Target, a DUF4440 domain-containing protein from Thiotrichales: MKLIKVFALFLVLHGSAWAGAHFYLSQNKPEVLVVVDTSYAMKTKFSEVSDWIDDFESGSRYKTVVIGTDKALLGELSKLKAQSVIFRTAFGRMTDASLDRYAKYPAKERILLSDGTVKSKGWKVISF

Starting nanobody: EVQLVESGGGLVQAGGSLRLSCVASGITLADNFLAWYRQPPGNERDWVATIHKGFTTYADSVKGRFTVSRDNAKNTLYLQMNSLEPEDTATYYCWDANSDIWGQGTLVTVSS

Predicted complex (target, then binder):
């Protein structure tokens, strides 16, 4: 009887710690800013970019993915009507200036999906 | 049900100022991604500015002249437009990215 009560208390304490950690992480998701190069040079790569974004989102349980492009900041990926929204106004131009508009966005991680021609400090570049 | 209503458009001389408002009903704007777009006569709809929480960003053509802001208590998005130029003539729309809802637009005409 005493061992059962001690074991039950142990389970409650550890279960409560797990539940608390899950709740905190679910309520305080860090934002990851993913900027998509929608220039004409990327046209043949849009499908691959879309697949990458799907894979990235599926692995991002405790992160909020925010999508921007060379042309606009679009919003949370999970709240976009469809991924096709990202390419709706394609054929912009990715430059250092395009990235500078996001410089103060409070993101934990910054990822640029592009062809590798633009590189900037503080951005993880994924080339296609 | 969910509506965004723009107001504050009108005729103004170059160098003048206007403040546009976008009042939401049926939805709480809060920390949504909110944006202003504009459509010049005979042209496509162009992005102007986005606000999310305390972050704002602007198209290069309006940076330094326009300021986007939000009043959560009034459930209203604002665009303060200063140093207006004739090329700023357009119908201005607000957009809530979280619901993908657009307003009906408000016309701004800047005369030289």
């Amino acid at each position: 009887m005493k061992l059962i009560k001690v074991f039950a208390l142990f389970l409650v304490l550890h279960g409560s710690a797990w539940a608390g950690a899950h709740f905190y992480l679910s309520q305080n998701k860090p934002e990851v800013l993913v900027v998509v190069d929608t220039s004409y040079a990327m046209k043949t790569k849009f499908s691959e970019v879309s697949d990458w974004i799907d894979d990235f989102e599926s692995g991002s349980r405790y992160k909020t993915v925010v999508i921007g492009t060379d042309k606009a900041l679009l919003g949370e990926l999970s709240k976009l009507k469809a991924q096709s929204v990202i390419f709706r106004t394609a054929f912009g131009r990715m430059t250092d200036a395009s990235l500078d508009r996001y410089a103060k966005y409070p993101a934990k991680e910054r990822i640029l999906l592009s062809d590798g021609t633009v590189k900037s400090k503080g951005w993880k570049v994924i080339s296609f | 049900e969910v509506q965004l209503v723009e107001s504050g458009g009108g005729l103004v001389q170059a160098g003048g100022s206007l403040r546009l408002s976008c009042v939401a009903s049926g939805i709480t704007l809060a920390d949504n991604f909110l944006a202003w777009y504009r459509q010049p006569p005979g042209n496509e709809r162009d992005w102007v500015a986005t606000i999310h929480k305390g972050f704002t960003t602007y198209a290069d053509s309006v940076k330094g002249r326009f300021t986007v802001s939000r009043d959560n208590a009034k459930n209203t998005l604002y665009l303060q437009m200063n140093s207006l130029e004739p090329e700023d003539t357009a119908t201005y729309y607000c957009w809530d990215a979280n619901s993908d809802i657009w307003g009906q637009g408000t016309l701004v005409t800047v005369s030289s």

The site spans target strand residues Val66, Gly75 and Glu76, loop residues Ala72 and Leu73, and the positively charged Lys81, Arg101 and Lys104, the last followed by Tyr105 and Pro106. The nanobody, numbered sequentially rather than by an antibody scheme, meets it with all three CDRs and framework Trp47. All structures and binding outcomes here are computed, with no experiment behind them. Each variant is compared with the template, the best design so far.

## G54E

Binder Gly54, in CDR2, has no steady target contact. When G54E is introduced, predicted binding is essentially unchanged, so the template stays. Glutamate finds no partner either, and binder Thr57 loses its packing on target Leu73 at no evident cost.

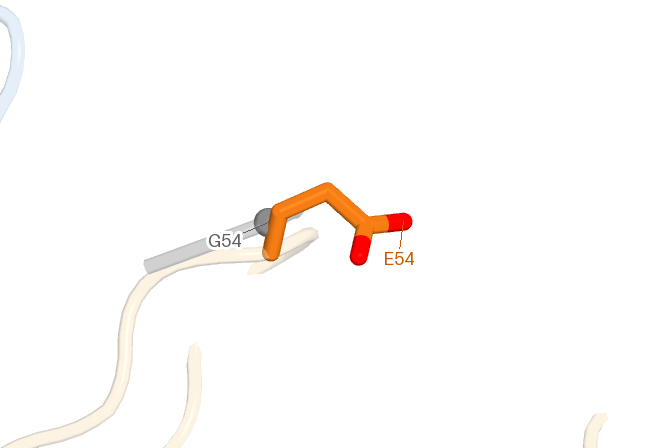
G54E, with no target residue close enough to draw; close-ups show old side chains gray, new ones orange and target residues blue. Throughout, dashed lines are the polar contacts of just the one model drawn; the text follows the consensus of the predictions, so the two can differ.

## T50S

Binder Thr50, in CDR2, rests against target Leu73. Bearing T50S, the nanobody is predicted to bind less strongly. No reliable pose emerges. Serine keeps the hydroxyl but lacks the methyl group, which may be needed against the leucine.

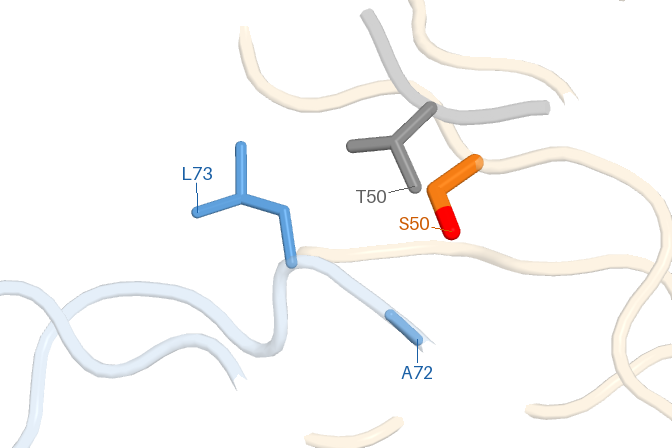
T50S with target Ala72 and Leu73.

## T50E

The same threonine, touching target Leu73, becomes glutamate. What T50E produces is much weaker predicted binding. The complex cannot be modelled with confidence, but a long, charged side chain probably sits poorly against a hydrophobic one.

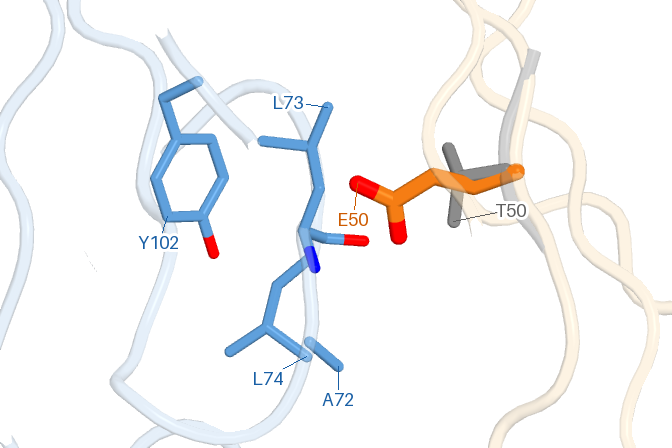
T50E, laid onto the template's pose, with target Ala72, Leu73, Leu74 and Tyr102.

## T50V

Valine offers target Leu73 nearly the shape of binder Thr50, with a methyl replacing the hydroxyl. The variant shows a large loss of predicted affinity, and its placement is uncertain. Since size hardly changes, the hydroxyl seems important.

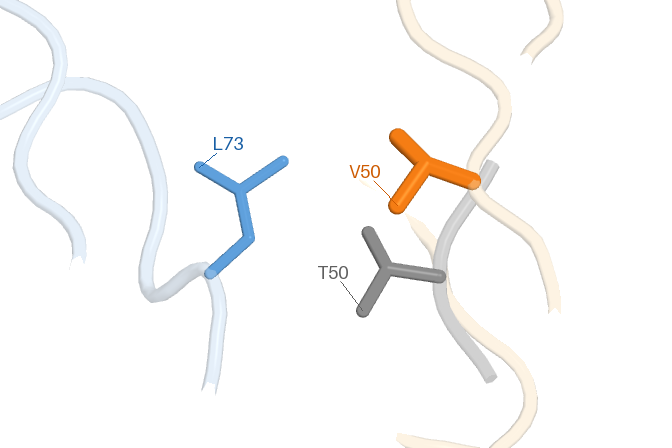
T50V with target Leu73.

## F55Y

Binder Phe55, in CDR2, lies against target Leu73, Lys104, Tyr105 and Pro106. The predicted affinity of F55Y, set against the template, comes out behind. Tyrosine adds only a hydroxyl, and without a dependable pose its cost is unexplained.

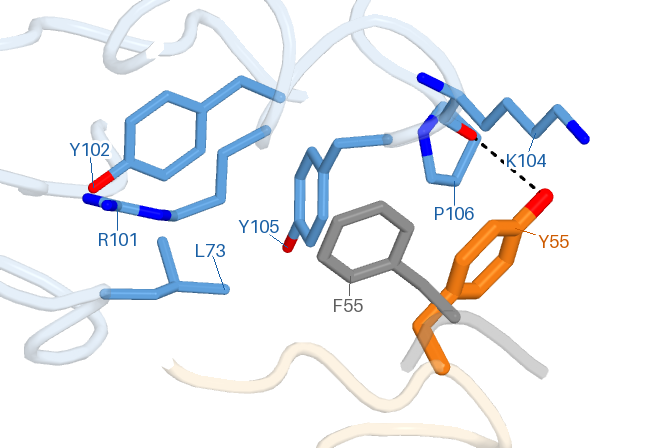
F55Y with target Leu73, Arg101, Tyr102, Lys104, Tyr105 and Pro106.

## F55K

Lysine replaces the same ring, which spans target Leu73 and Lys104 through Pro106. When F55K is introduced, predicted binding is greatly weakened. No convincing complex forms in the model; repulsion from target Lys104 and Arg101 is a plausible cause.

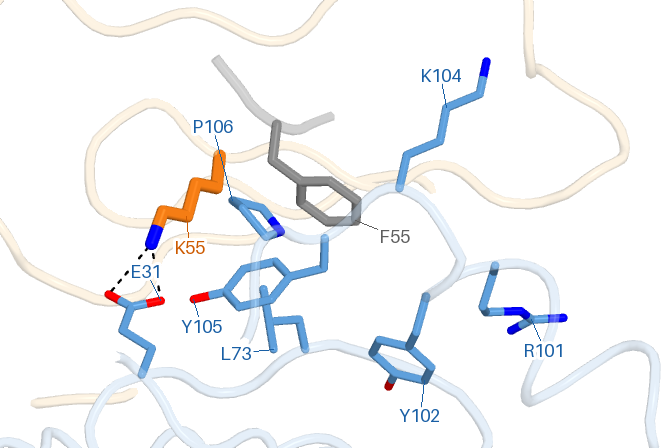
F55K with target Glu31, Leu73, Arg101, Tyr102, Lys104, Tyr105 and Pro106.

## Y58F

Binder Tyr58, in CDR2, only grazes target Arg101. Bearing Y58F, the nanobody is predicted to bind more strongly, and this variant becomes the template. Phenylalanine makes equally scant contact, while binder Asp100 switches its salt bridge from target Lys81 to Arg88. The local contacts do not explain the gain, which may reflect a subtle change in how the nanobody sits.

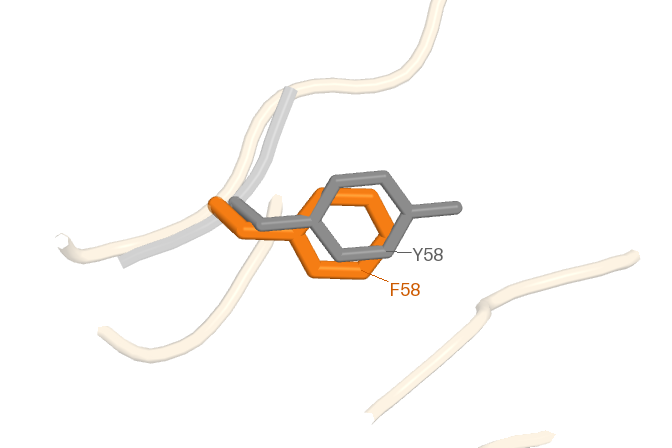
Y58F, with no target residue close enough to draw.

## F55R

In the new template, binder Phe55 touches target Leu73, Lys104 and Tyr105. What F55R produces is far weaker predicted binding, with no trustworthy pose. Arginine echoes lysine, supporting the inference that this basic patch resists further positive charge.

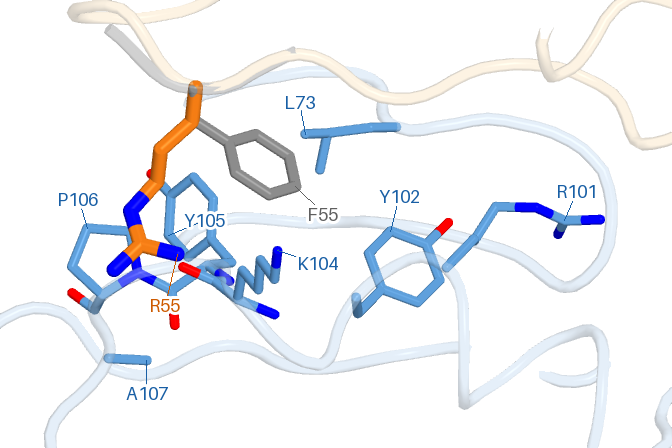
F55R, laid onto the template's pose, with target Leu73, Arg101, Tyr102, Lys104, Tyr105, Pro106 and Ala107.

## T50Y

Binder Thr50 now both packs against target Leu73 and hydrogen-bonds to its backbone. Variant T50Y shows a steep loss of predicted affinity. The binding mode is unresolved, but tyrosine is probably too bulky and holds its hydroxyl too far out to replace threonine's.

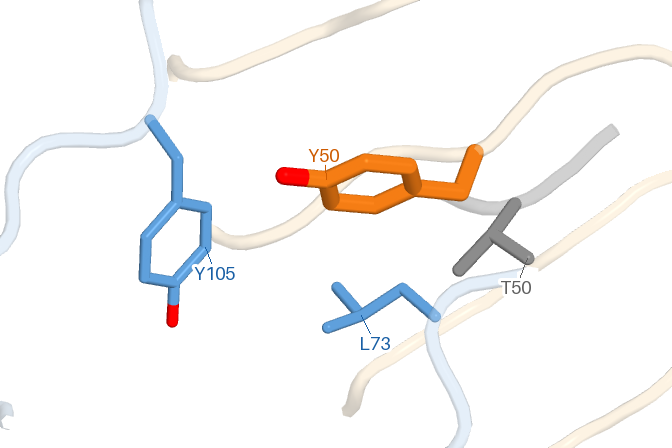
T50Y with target Leu73 and Tyr105.

## F55Y with Phe58 present

Tyrosine again replaces binder Phe55, which touches target Leu73, Lys104 and Tyr105. The variant's predicted affinity comes out behind the template's. Tyr55 keeps those contacts and hydrogen-bonds to the backbone of target Arg101, while binder Thr57 loses its own bond to that backbone. The new bond may simply displace the old one, leaving nothing to offset the cost of accommodating a hydroxyl.

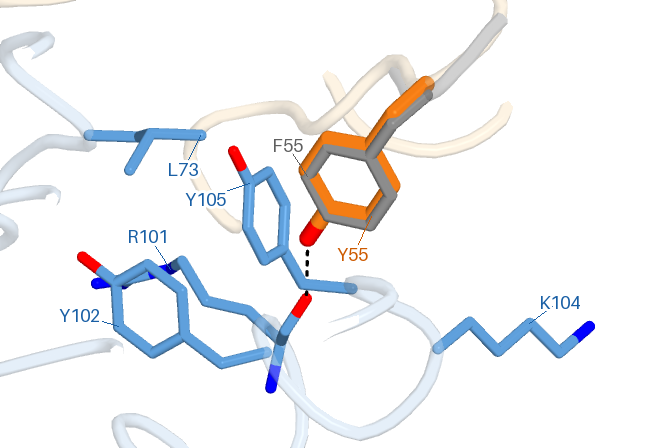
F55Y with target Leu73, Arg101, Tyr102, Lys104 and Tyr105.

## T57V

Binder Thr57, in CDR2, contacts target Leu73 and hydrogen-bonds to the backbone of target Arg101. When T57V is introduced, predicted binding is greatly improved, and the mutation joins Y58F in the template.

Valine gives up the hydrogen bond and packs against both residues. Binder Phe55 trades target Leu73 for Pro106, and binder Phe33 and His52 lose touch with target Tyr105. A nonpolar side chain probably suits the leucine and the arginine's hydrocarbon stem, and it costs less to strip of water. The same swap at position 50 goes the opposite way, so each hydroxyl must be judged in its own setting.

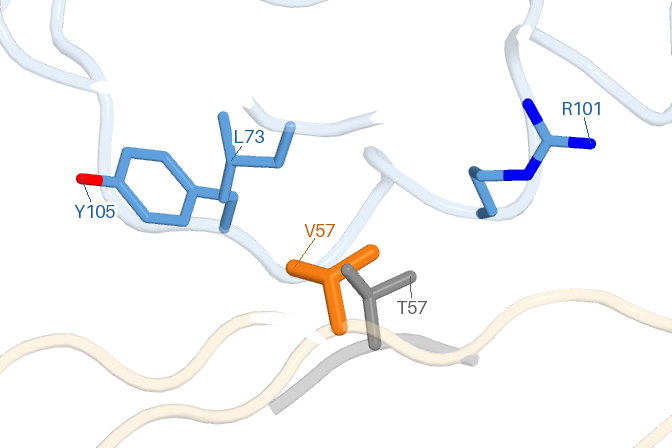
T57V with target Leu73, Arg101 and Tyr105.

## F55E

Binder Phe55 now leans on target Lys104, Tyr105 and Pro106. Bearing F55E, the nanobody binds with about the same predicted strength, and the template keeps phenylalanine. Glutamate touches only the proline and forms no salt bridge. Attraction to the basic surroundings may offset the lost packing, or the ring may matter less with Val57 present.

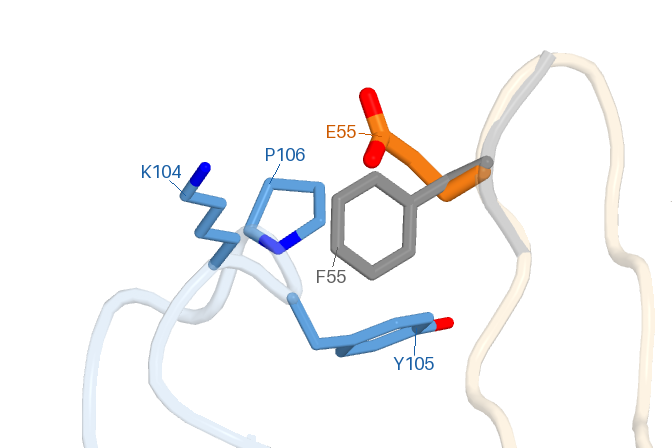
F55E with target Lys104, Tyr105 and Pro106.

## D100E

Binder Asp100, in CDR3, rests on target Lys81 and forms a salt bridge with target Arg88. What D100E produces is weaker predicted binding.

Glutamate touches target Leu80 and Lys81 and hydrogen-bonds to the Lys81 backbone, but the salt bridge disappears. Binder Phe33 and His52 regain target Tyr105, while Phe33 loses target Leu73 and binder Phe55 loses target Lys104 and Tyr105. The extra methylene apparently misplaces the charge and shifts the wider interface.

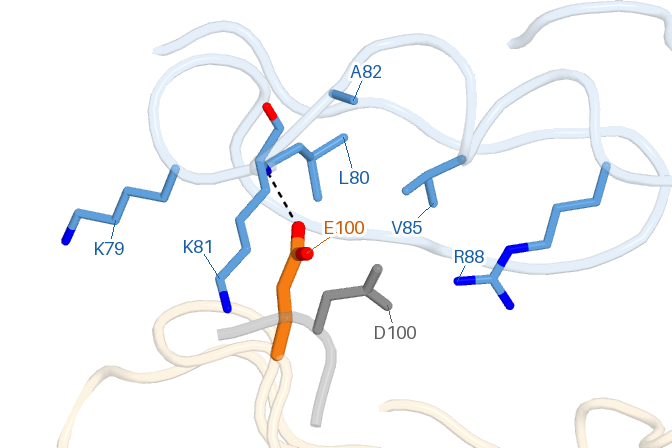
D100E with target Lys79, Leu80, Lys81, Ala82, Val85 and Arg88.

## A97S

Binder Ala97, in CDR3, lightly brushes target Leu74, Lys79, Leu80 and Lys81. Variant A97S shows a gain in predicted affinity and becomes the template, keeping Val57 and Phe58. Serine hydrogen-bonds to the backbone of target Leu74, and binder Phe33 recovers its contact with target Tyr105. The small hydroxyl probably satisfies an available backbone group on the strand without crowding it.

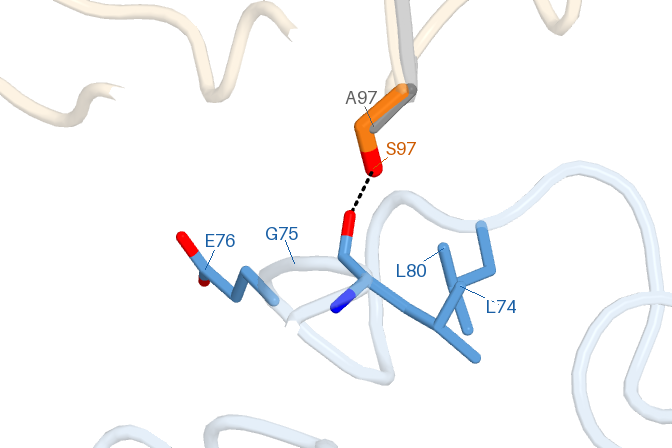
A97S with target Leu74, Gly75, Glu76 and Leu80.

## F33L

Binder Phe33, in CDR1, covers target Val66, Leu73, Gly75, Glu76 and Tyr105. The predicted affinity of F33L comes out far behind the template's, and no credible pose is found. Leucine is hydrophobic too, but probably cannot cover this surface as a broad, flat ring does.

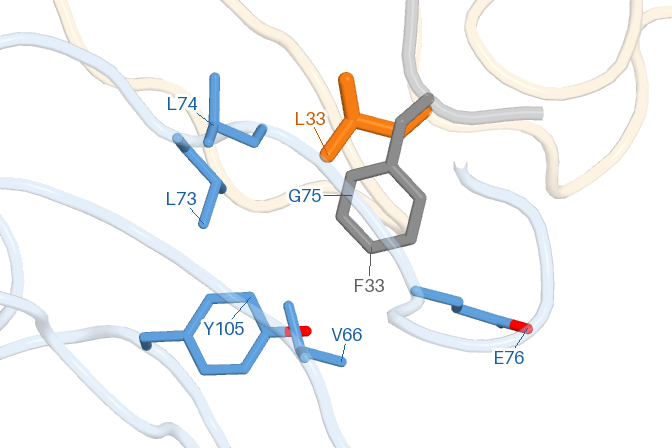
F33L with target Val66, Leu73, Leu74, Gly75, Glu76 and Tyr105.

## T50I

Binder Thr50 still packs against target Leu73 and bonds to its backbone. When T50I is introduced, predicted binding is sharply weakened and the pose becomes unreliable. Like valine, isoleucine keeps the branching but lacks the hydroxyl. Serine's milder loss suggests that a close-set hydroxyl matters most here, with the methyl also contributing.

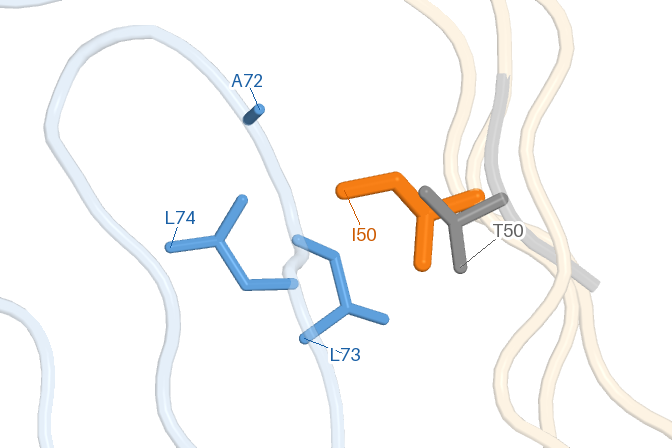
T50I, laid onto the template's pose, with target Ala72, Leu73 and Leu74.

## D100I

Isoleucine replaces binder Asp100, which touches target Lys81 and pairs with target Arg88. Bearing D100I, the nanobody is predicted to bind far less strongly.

Ile100 keeps the lysine contact but cannot form a salt bridge. Binder Ser97 loses its hydrogen bond, binder Val57 loses target Tyr102, and binder Phe55 moves from target Pro106 to Leu73. A new hydrogen bond from binder Asn98 to target Lys79 evidently does not compensate. Taken with D100E, this suggests that both charge and length matter.

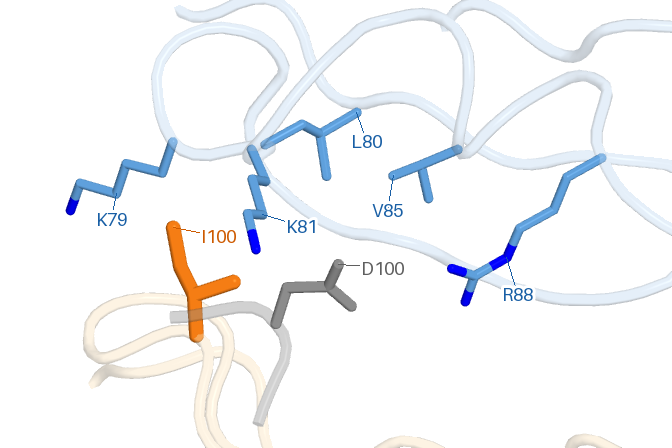
D100I with target Lys79, Leu80, Lys81, Val85 and Arg88.

## The resulting design

The best design, T57V+Y58F+A97S, has a confidently modelled interface and far better predicted binding than the start: EVQLVESGGGLVQAGGSLRLSCVASGITLADNFLAWYRQPPGNERDWVATIHKGFTVFADSVKGRFTVSRDNAKNTLYLQMNSLEPEDTATYYCWDSNSDIWGQGTLVTVSS

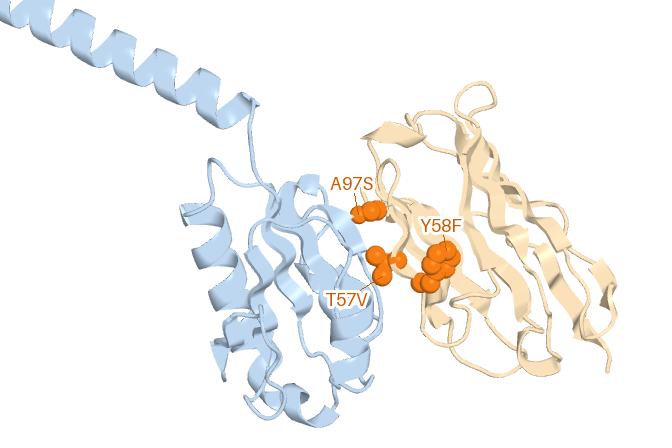
The final complex, target pale blue and binder pale orange, with the side chains changed by T57V+Y58F+A97S as orange spheres.

The predictions favor a binder that surrounds target Leu73 with a broad aromatic ring at position 33, threonine at 50 and a compact hydrophobic residue at 57, which also reaches target Arg101 and Tyr102. They favor serine at 97 to bond with the target Leu74 backbone, aspartate at 100 to pair with target Arg88, and phenylalanine at 58, for reasons the contacts leave unclear. Three unmutated binder residues also support the modelled interface: Trp47 against target Lys71, Ala72 and Arg101, Trp95 against target Leu74 and Val85, and Asp60 in a salt bridge with target Arg101.

Glutamate appears tolerated at binder position 54, and at 55 with Val57 present. The predictions argue against positive charge or tyrosine at 55, leucine at 33, every tested replacement of Thr50, and a longer or uncharged side chain at 100.